User: A phenylalanine sits in a loop of FliW, a flagellar assembly factor from Bacillales, facing a 94-residue minibinder. How do changes to the binder affect this site?

Target sequence: MNIKTKYSGDAEIKEENIINFEQGIPSFETEKEFILLPFSEEPSAFYILQSIHTAGLALVVMTPFSFFPDYTAKLSDQTIEALQIEKEEDVALFVVLTLRDTLETSTANLRGPIVINSAVQQGKQIVLNESDYHTKHNLKALEASGKKEG

Starting binder: GIREKIKKLGEEYYKELKKVRKRLEKLKDKEEIRKLYKELEKIAEKYDKRFEAMEKKAKEEKVSKADYNFFLLVFLVFEEFVGSLEDEMERLLQ

This is the structural model for those sequences.
Amino acid sequence: MNIKTKYSGDAEIKEENIINFEQGIPSFETEKEFILLPFSEEPSAFYILQSIHTAGLALVVMTPFSFFPDYTAKLSDQTIEALQIEKEEDVALFVVLTLRDTLETSTANLRGPIVINSAVQQGKQIVLNESDYHTKHNLKALEASGKKEG
Amino acid sequence: GIREKIKKLGEEYYKELKKVRKRLEKLKDKEEIRKLYKELEKIAEKYDKRFEAMEKKAKEEKVSKADYNFFLLVFLVFEEFVGSLEDEMERLLQ
Repeated sequence: MNIKTKYSGDAEIKEENIINFEQGIPSFETEKEFILLPFSEEPSAFYILQSIHTAGLALVVMTPFSFFPDYTAKLSDQTIEALQIEKEEDVALFVVLTLRDTLETSTANLRGPIVINSAVQQGKQIVLNESDYHTKHNLKALEASGKKEG
Repeated sequence: GIREKIKKLGEEYYKELKKVRKRLEKLKDKEEIRKLYKELEKIAEKYDKRFEAMEKKAKEEKVSKADYNFFLLVFLVFEEFVGSLEDEMERLLQ
């Protein structure tokens, strides 16, 4: 099927790749169908979570472990049930980026990750109430991350 | 290394976009805003080519995943900066 995307115009997608957000996403509770698009042809940490129905609604998300290797998200029993999680390996975590005009003004929401169960294509944005994570982690700190590879 | 090249490219791009932002803040005439919009498009095209060239070189040199992710992060920040300026100009031209 064809959809309109915020960043790439028309895109052909497979219906089996559509992710259902039963309760939408906070501030967009009526948007219930999204697709996760790689940002780059090369494997990378960055994806676009694109609404199927609203071309202007797309979230820039990243895998948190590439920049925050100790990142952990303990899922509540309610989240596990809502997403029909049976295997840890089917669970993917993404954090939403709020991009501005510099790395210093741009942030990542480590407190509110998006959880996707790829086995049943269900997703939810959760809140990690019992963590020290914040909703606005400054992206300037990522400038130095990853320097240890050889 | 590539991170220093990325930072330098970003500093140059930021300076050009910041000038566009400052001019936009002072403009009220729609025709002048349309001219500035075209200037922004030329600036964006210039740096898109430079980012593409840097990405091609990064692939040829097989830079680390961390360096490639940093390159993409910087590119994403500038895509947002340009997009925000375009959105403001489009709003003012309505």

Expert: That is FliW's F39, which meets the binder's third helix, as do nearby F46 and L103. Every structure and outcome here is a computational prediction, and none comes from an assay. Each mutant is built on, and compared with, the current lead, initially the starting binder.

User: Take F70Y/L76K. Binder F70 touches FliW's L103 and E143, while L76 rests against its F39, F46, V60 and L99.

Expert: Computed binding goes down. Y70 keeps the same partners, but K76 loses FliW's F46 and V60. A charge probably suits that hydrophobic patch poorly, though neither change is isolated.

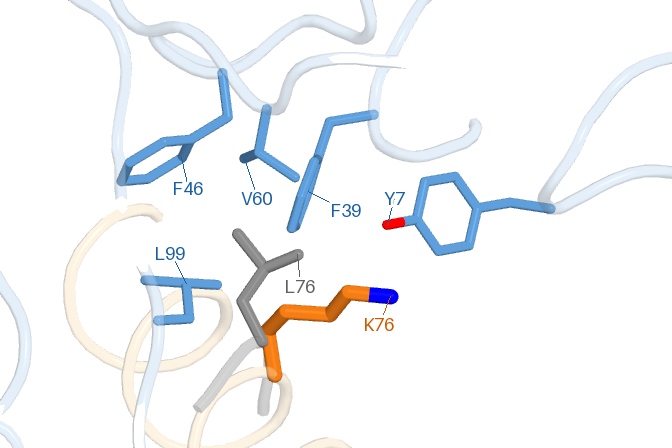
L76K beside FliW's F39, F46, V60 and L99, with the old side chain gray, the new one orange and target residues blue. The close-ups each come from a single predicted structure, whose polar contacts are dashed; the description keeps to bonds found in a majority of the models.

User: What about K65M/E79L? Neither third-helix residue has a steady target contact.

Expert: The pair is predicted to stabilize the complex and becomes the current lead. M65 meets FliW's P43, and L79 its F39. Replacing charges with nonpolar side chains plausibly extends the hydrophobic interface.

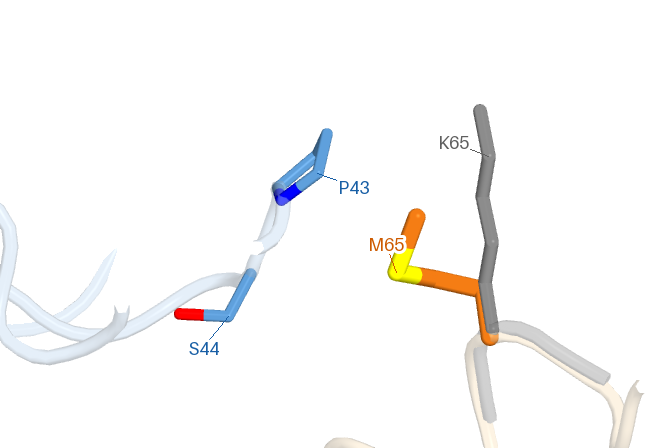
K65M with FliW's P43 and S44.

User: And L79I/E80H? L79 touches FliW's F39, while E80 hydrogen-bonds to its Y7 and touches L99.

Expert: Computed binding goes up, so both changes carry forward. I79 reaches FliW's Y7 as well as F39. H80 hydrogen-bonds to the backbone of its L99 and lies against L99 and R100. Either change could supply the gain.

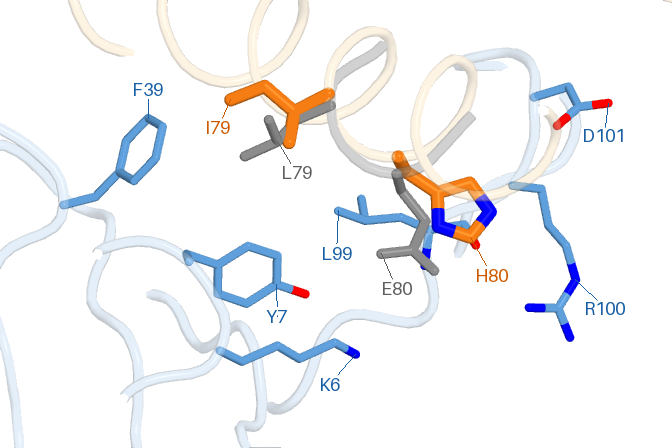
L79I/E80H among FliW's Y7, F39, L99 and R100.

User: How does L72F/F81L fare? L72 contacts FliW's F39, S40 and F46, and F81 its D101.

Expert: It is predicted to destabilize the complex greatly. L81 still touches D101 and F72 adds FliW's S44, but binder Y68 loses S44 and its hydrogen bond to S40. The new ring may crowd Y68 off that loop.

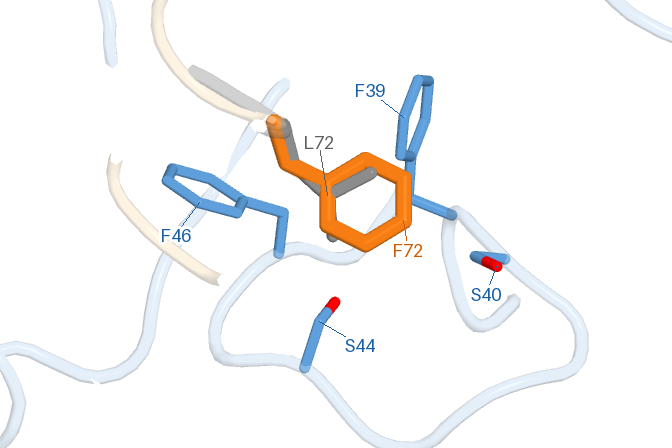
L72F with FliW's F39, S40, S44 and F46.

User: Consider L73F/S84G. L73 sits against FliW's F46, L103 and L142, while S84 only grazes its D101.

Expert: Computed binding is about unchanged, and the current lead stays. F73 additionally reaches FliW's S106 and L139, while G84 has no steady partner. The ring appears to fit, though helix-weakening glycine could mask a benefit.

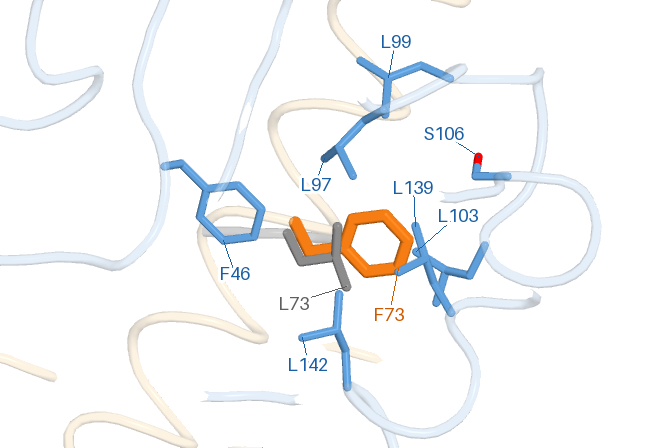
L73F among FliW's F46, L103, S106, L139 and L142.

User: Suppose the pairing is N69Y/L73F, with L73 placed as before. N69 hydrogen-bonds to the backbone of FliW's A45 and touches its F46 and F67.

Expert: Computed binding goes down sharply, and no reliable pose emerges. Since F73 is tolerated in the previous mutant, suspicion falls on Y69, which may be too bulky for asparagine's place against the backbone.

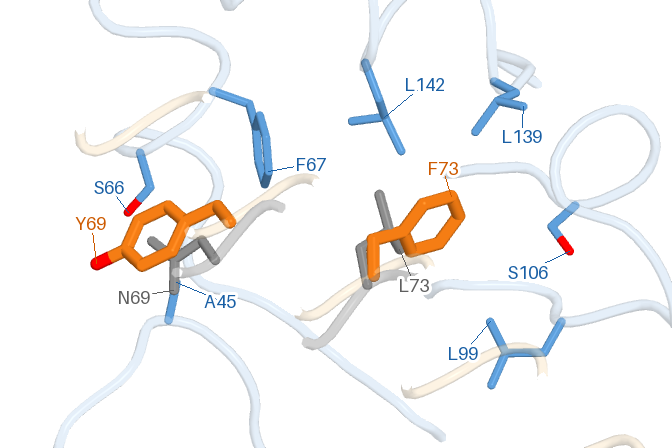
N69Y/L73F near FliW's A45, F67, L139 and L142.

User: What happens with L76A/V77A? L76 covers FliW's F39, F46 and V60, and V77 its T102 and L103.

Expert: A large destabilization of the complex is predicted, and the binder cannot be placed with confidence. Two alanines probably leave too little side chain to fill the hydrophobic center, though their shares cannot be separated.

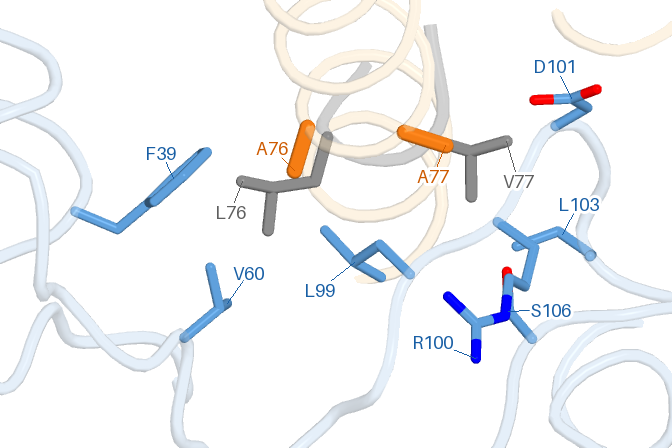
L76A/V77A facing FliW's F39, V60, L99 and L103.

User: And H80Y/F81Q? H80 bonds to FliW's L99 backbone and touches R100, while F81 leans on its D101.

Expert: Computed binding holds roughly level, so neither is kept. Y80 touches the same residues without the hydrogen bond, while Q81 forms one to the D101 backbone. The loss and gain may offset each other.

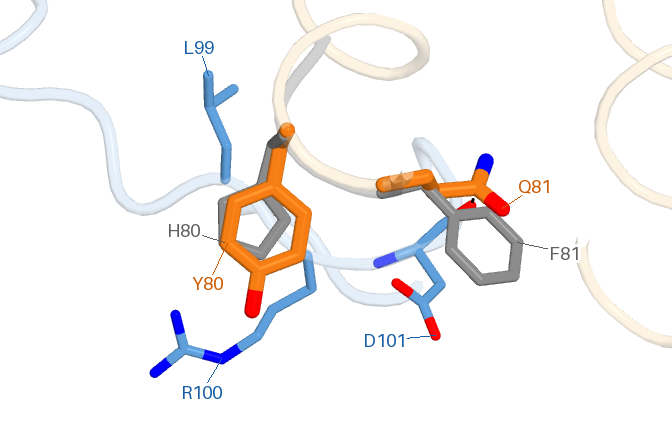
H80Y/F81Q beside FliW's L99, R100 and D101.

User: In the first helix, K7 touches FliW's E143 and Y14 its T102. What does K7W/Y14T do?

Expert: It is predicted to leave stability much the same, and the current lead stands. W7 still meets E143, while T14 only brushes T102. These contacts seem peripheral.

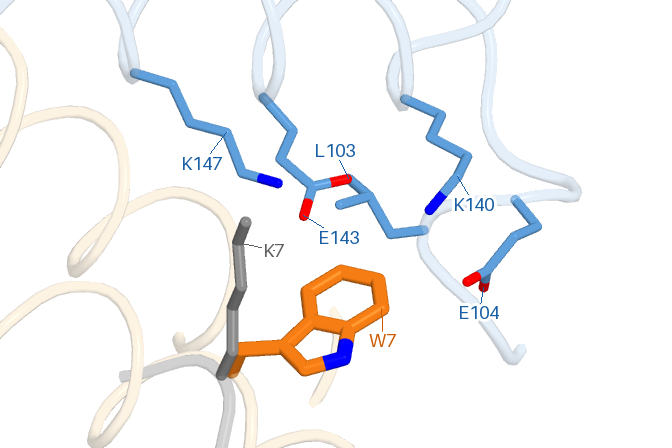
K7W near FliW's L103, K140 and E143.

User: Take Y68A/N69S. Y68 hydrogen-bonds to FliW's S40 and lies along its E42 and S44, while N69 holds the A45 backbone beside F46 and F67.

Expert: Here computed binding goes down steeply. A68 has no steady contact, and S69 keeps only FliW's F67. Both hydrogen bonds vanish, suggesting that the shorter pair cannot anchor this loop.

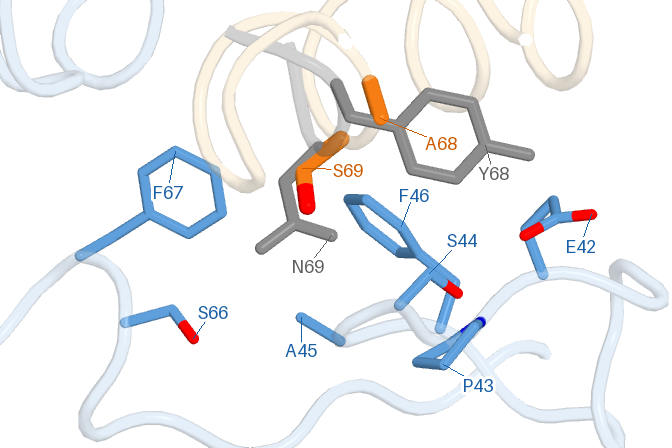
Y68A/N69S with FliW's E42, S44, A45, F46 and F67.

User: How about Y13Q/L73F? First-helix Y13 has no steady target contact, and L73 touches FliW's F46, L103 and L142.

Expert: This mutant is predicted to stabilize the complex and becomes the current lead. F73 again adds FliW's S106 and L139, and binder V74 now meets its L103. Fuller packing may help, but L73F/S84G brings no gain, so F73 cannot take sole credit. Q13 has no steady contact to explain the difference.

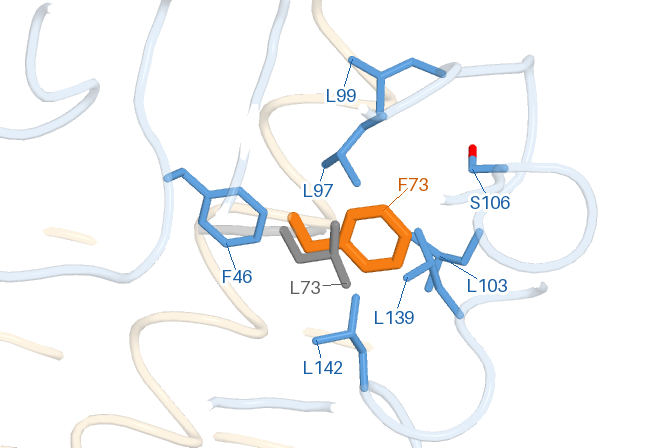
L73F with FliW's F46, L103, S106, L139 and L142.

User: What of F73L/H80N? F73 spans FliW's F46, L103, S106, L139 and L142, and H80 sits on its L99 and R100.

Expert: Computed binding goes far down, and the binder takes a different pose. L73 now touches FliW's P26, while N80 hydrogen-bonds to the P26 backbone and to Q125. Earlier leads manage with L73, so asparagine, or the combination, is the likelier cause.

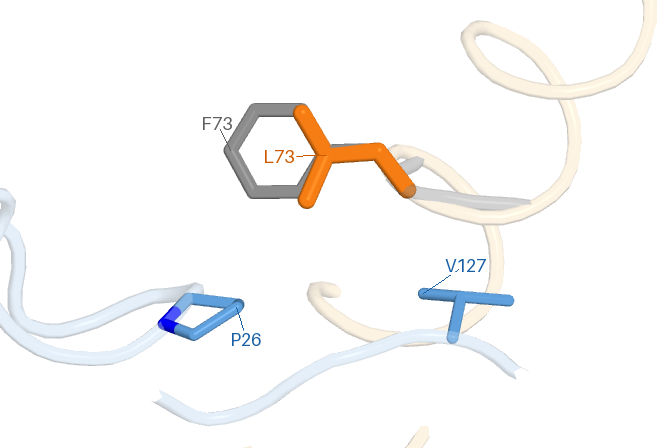
F73L near FliW's P26 and V127, with the earlier binder overlaid on the mutant's pose.

User: And R3T/F73L, from the same F73 contacts? First-helix R3 hydrogen-bonds to FliW's S145 and the backbone of its L142 and E143.

Expert: Computed binding hardly moves, and the current lead remains. T3 has no steady contact, and L73 keeps all but FliW's S106. R3's bonds thus look dispensable and leucine adequate at 73, pointing further toward H80N in the previous mutant.

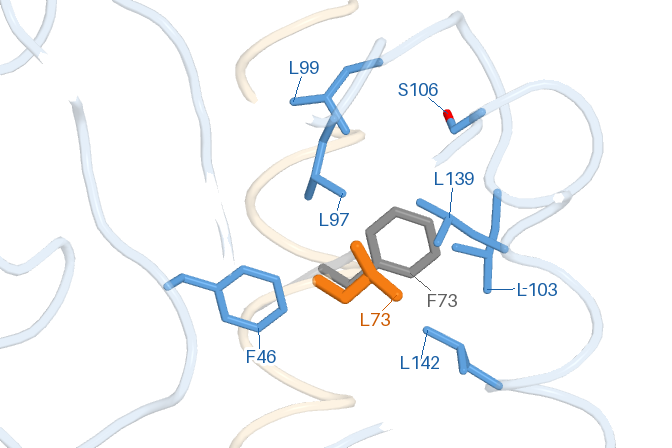
F73L amid FliW's F46, L103, L139 and L142.

User: Consider V74A/F81D. V74 touches FliW's L103, and F81 its D101.

Expert: The prediction is a destabilized complex. A74 scarcely reaches L103, and D81 puts a negative charge beside FliW's D101, which loses its salt bridge to binder R21. Repulsion is a plausible cause, as uncharged Q81 is tolerated, but lost packing may contribute.

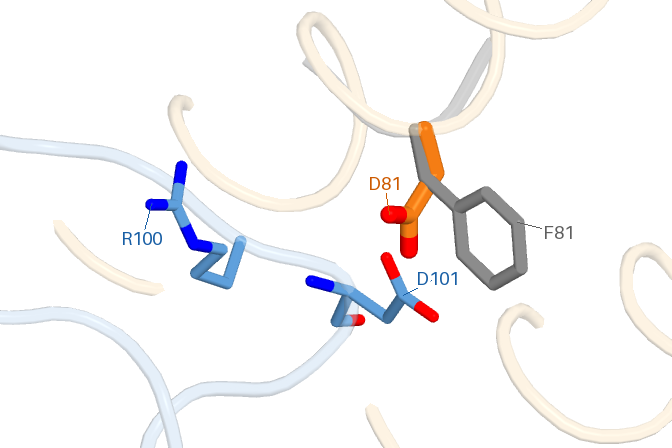
F81D next to FliW's R100 and D101.

User: What about R21H/F70M? R21 makes that salt bridge from the first helix, and F70 lies on FliW's L103, L142 and E143.

Expert: Computed binding goes down with this pair. H21 has no steady partner, M70 retains only E143, and binder F73 loses FliW's L142. The missing charge pair and the reduced hydrophobic cover could each matter.

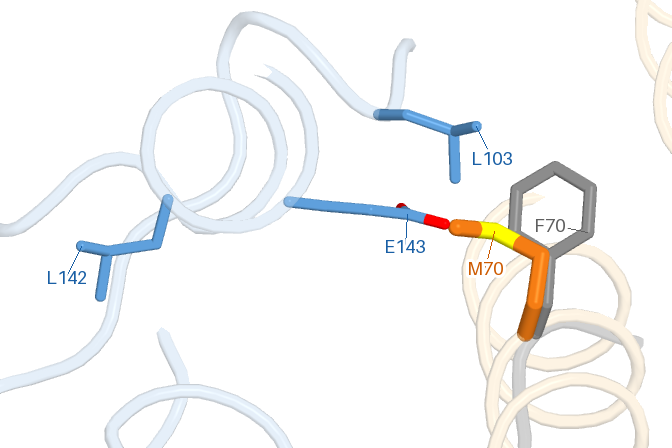
F70M with FliW's L103, L142 and E143.

User: And L72Y/V77Q? L72 contacts FliW's F39, S40 and F46, and V77 its T102 and L103.

Expert: Together they are predicted to destabilize the complex. Y72 hydrogen-bonds to FliW's S40 and adds E42 and S44, while Q77 adds its D101. Binder Y68 loses S40 and S44, bonding to E42 instead. As with F72, a ring here seems to displace Y68, though polar Q77 may also fit poorly beside L103.

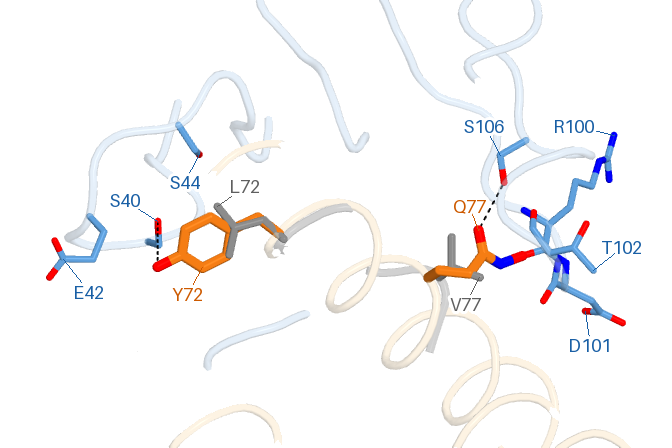
L72Y/V77Q near FliW's S40, E42, S44, D101 and T102.

User: Which design comes out best, and what does this target want?

Expert: The best is the Y13Q/L73F mutant, which carries Y13Q/K65M/L73F/E79I/E80H relative to the start. Its computed binding is far higher than the starting binder's, with a confidently modelled interface.

Its sequence: GIREKIKKLGEEQYKELKKVRKRLEKLKDKEEIRKLYKELEKIAEKYDKRFEAMEKKAKEEKVSMADYNFFLFVFLVFIHFVGSLEDEMERLLQ

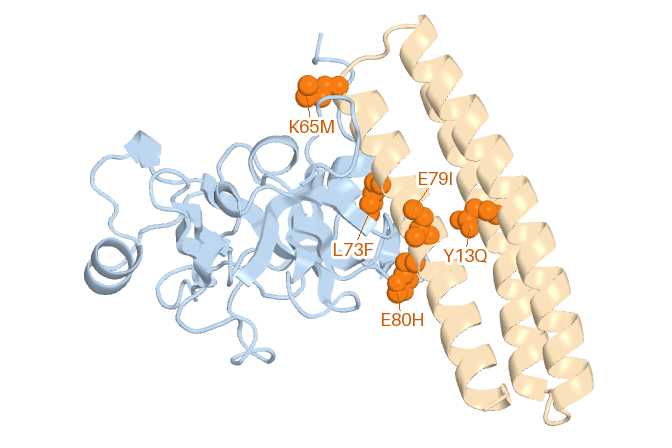
The whole final complex, with FliW pale blue, the binder pale orange and side chains differing from the start as orange spheres.

The predictions favor a hydrophobic face on the binder's third helix, although paired changes make single assignments tentative. Binder L72 and L76 cover FliW's F39 and F46, while F70, V74, V77 and phenylalanine or leucine at 73 surround its L103. Nonpolar M65 and I79 extend that face to FliW's P43 and Y7.

Around this core, the predictions favor binder Y68 and N69 hydrogen-bonding to FliW's S40 and A45, histidine or tyrosine at 80 against its L99 and R100, and R21 paired with its D101. Binder positions 3, 7 and 14 look permissive. They argue against rings at 69 or 72, lysine at 76, asparagine at 80, an acid at 81, and shrinking the binder's 68/69 or 76/77 pairs.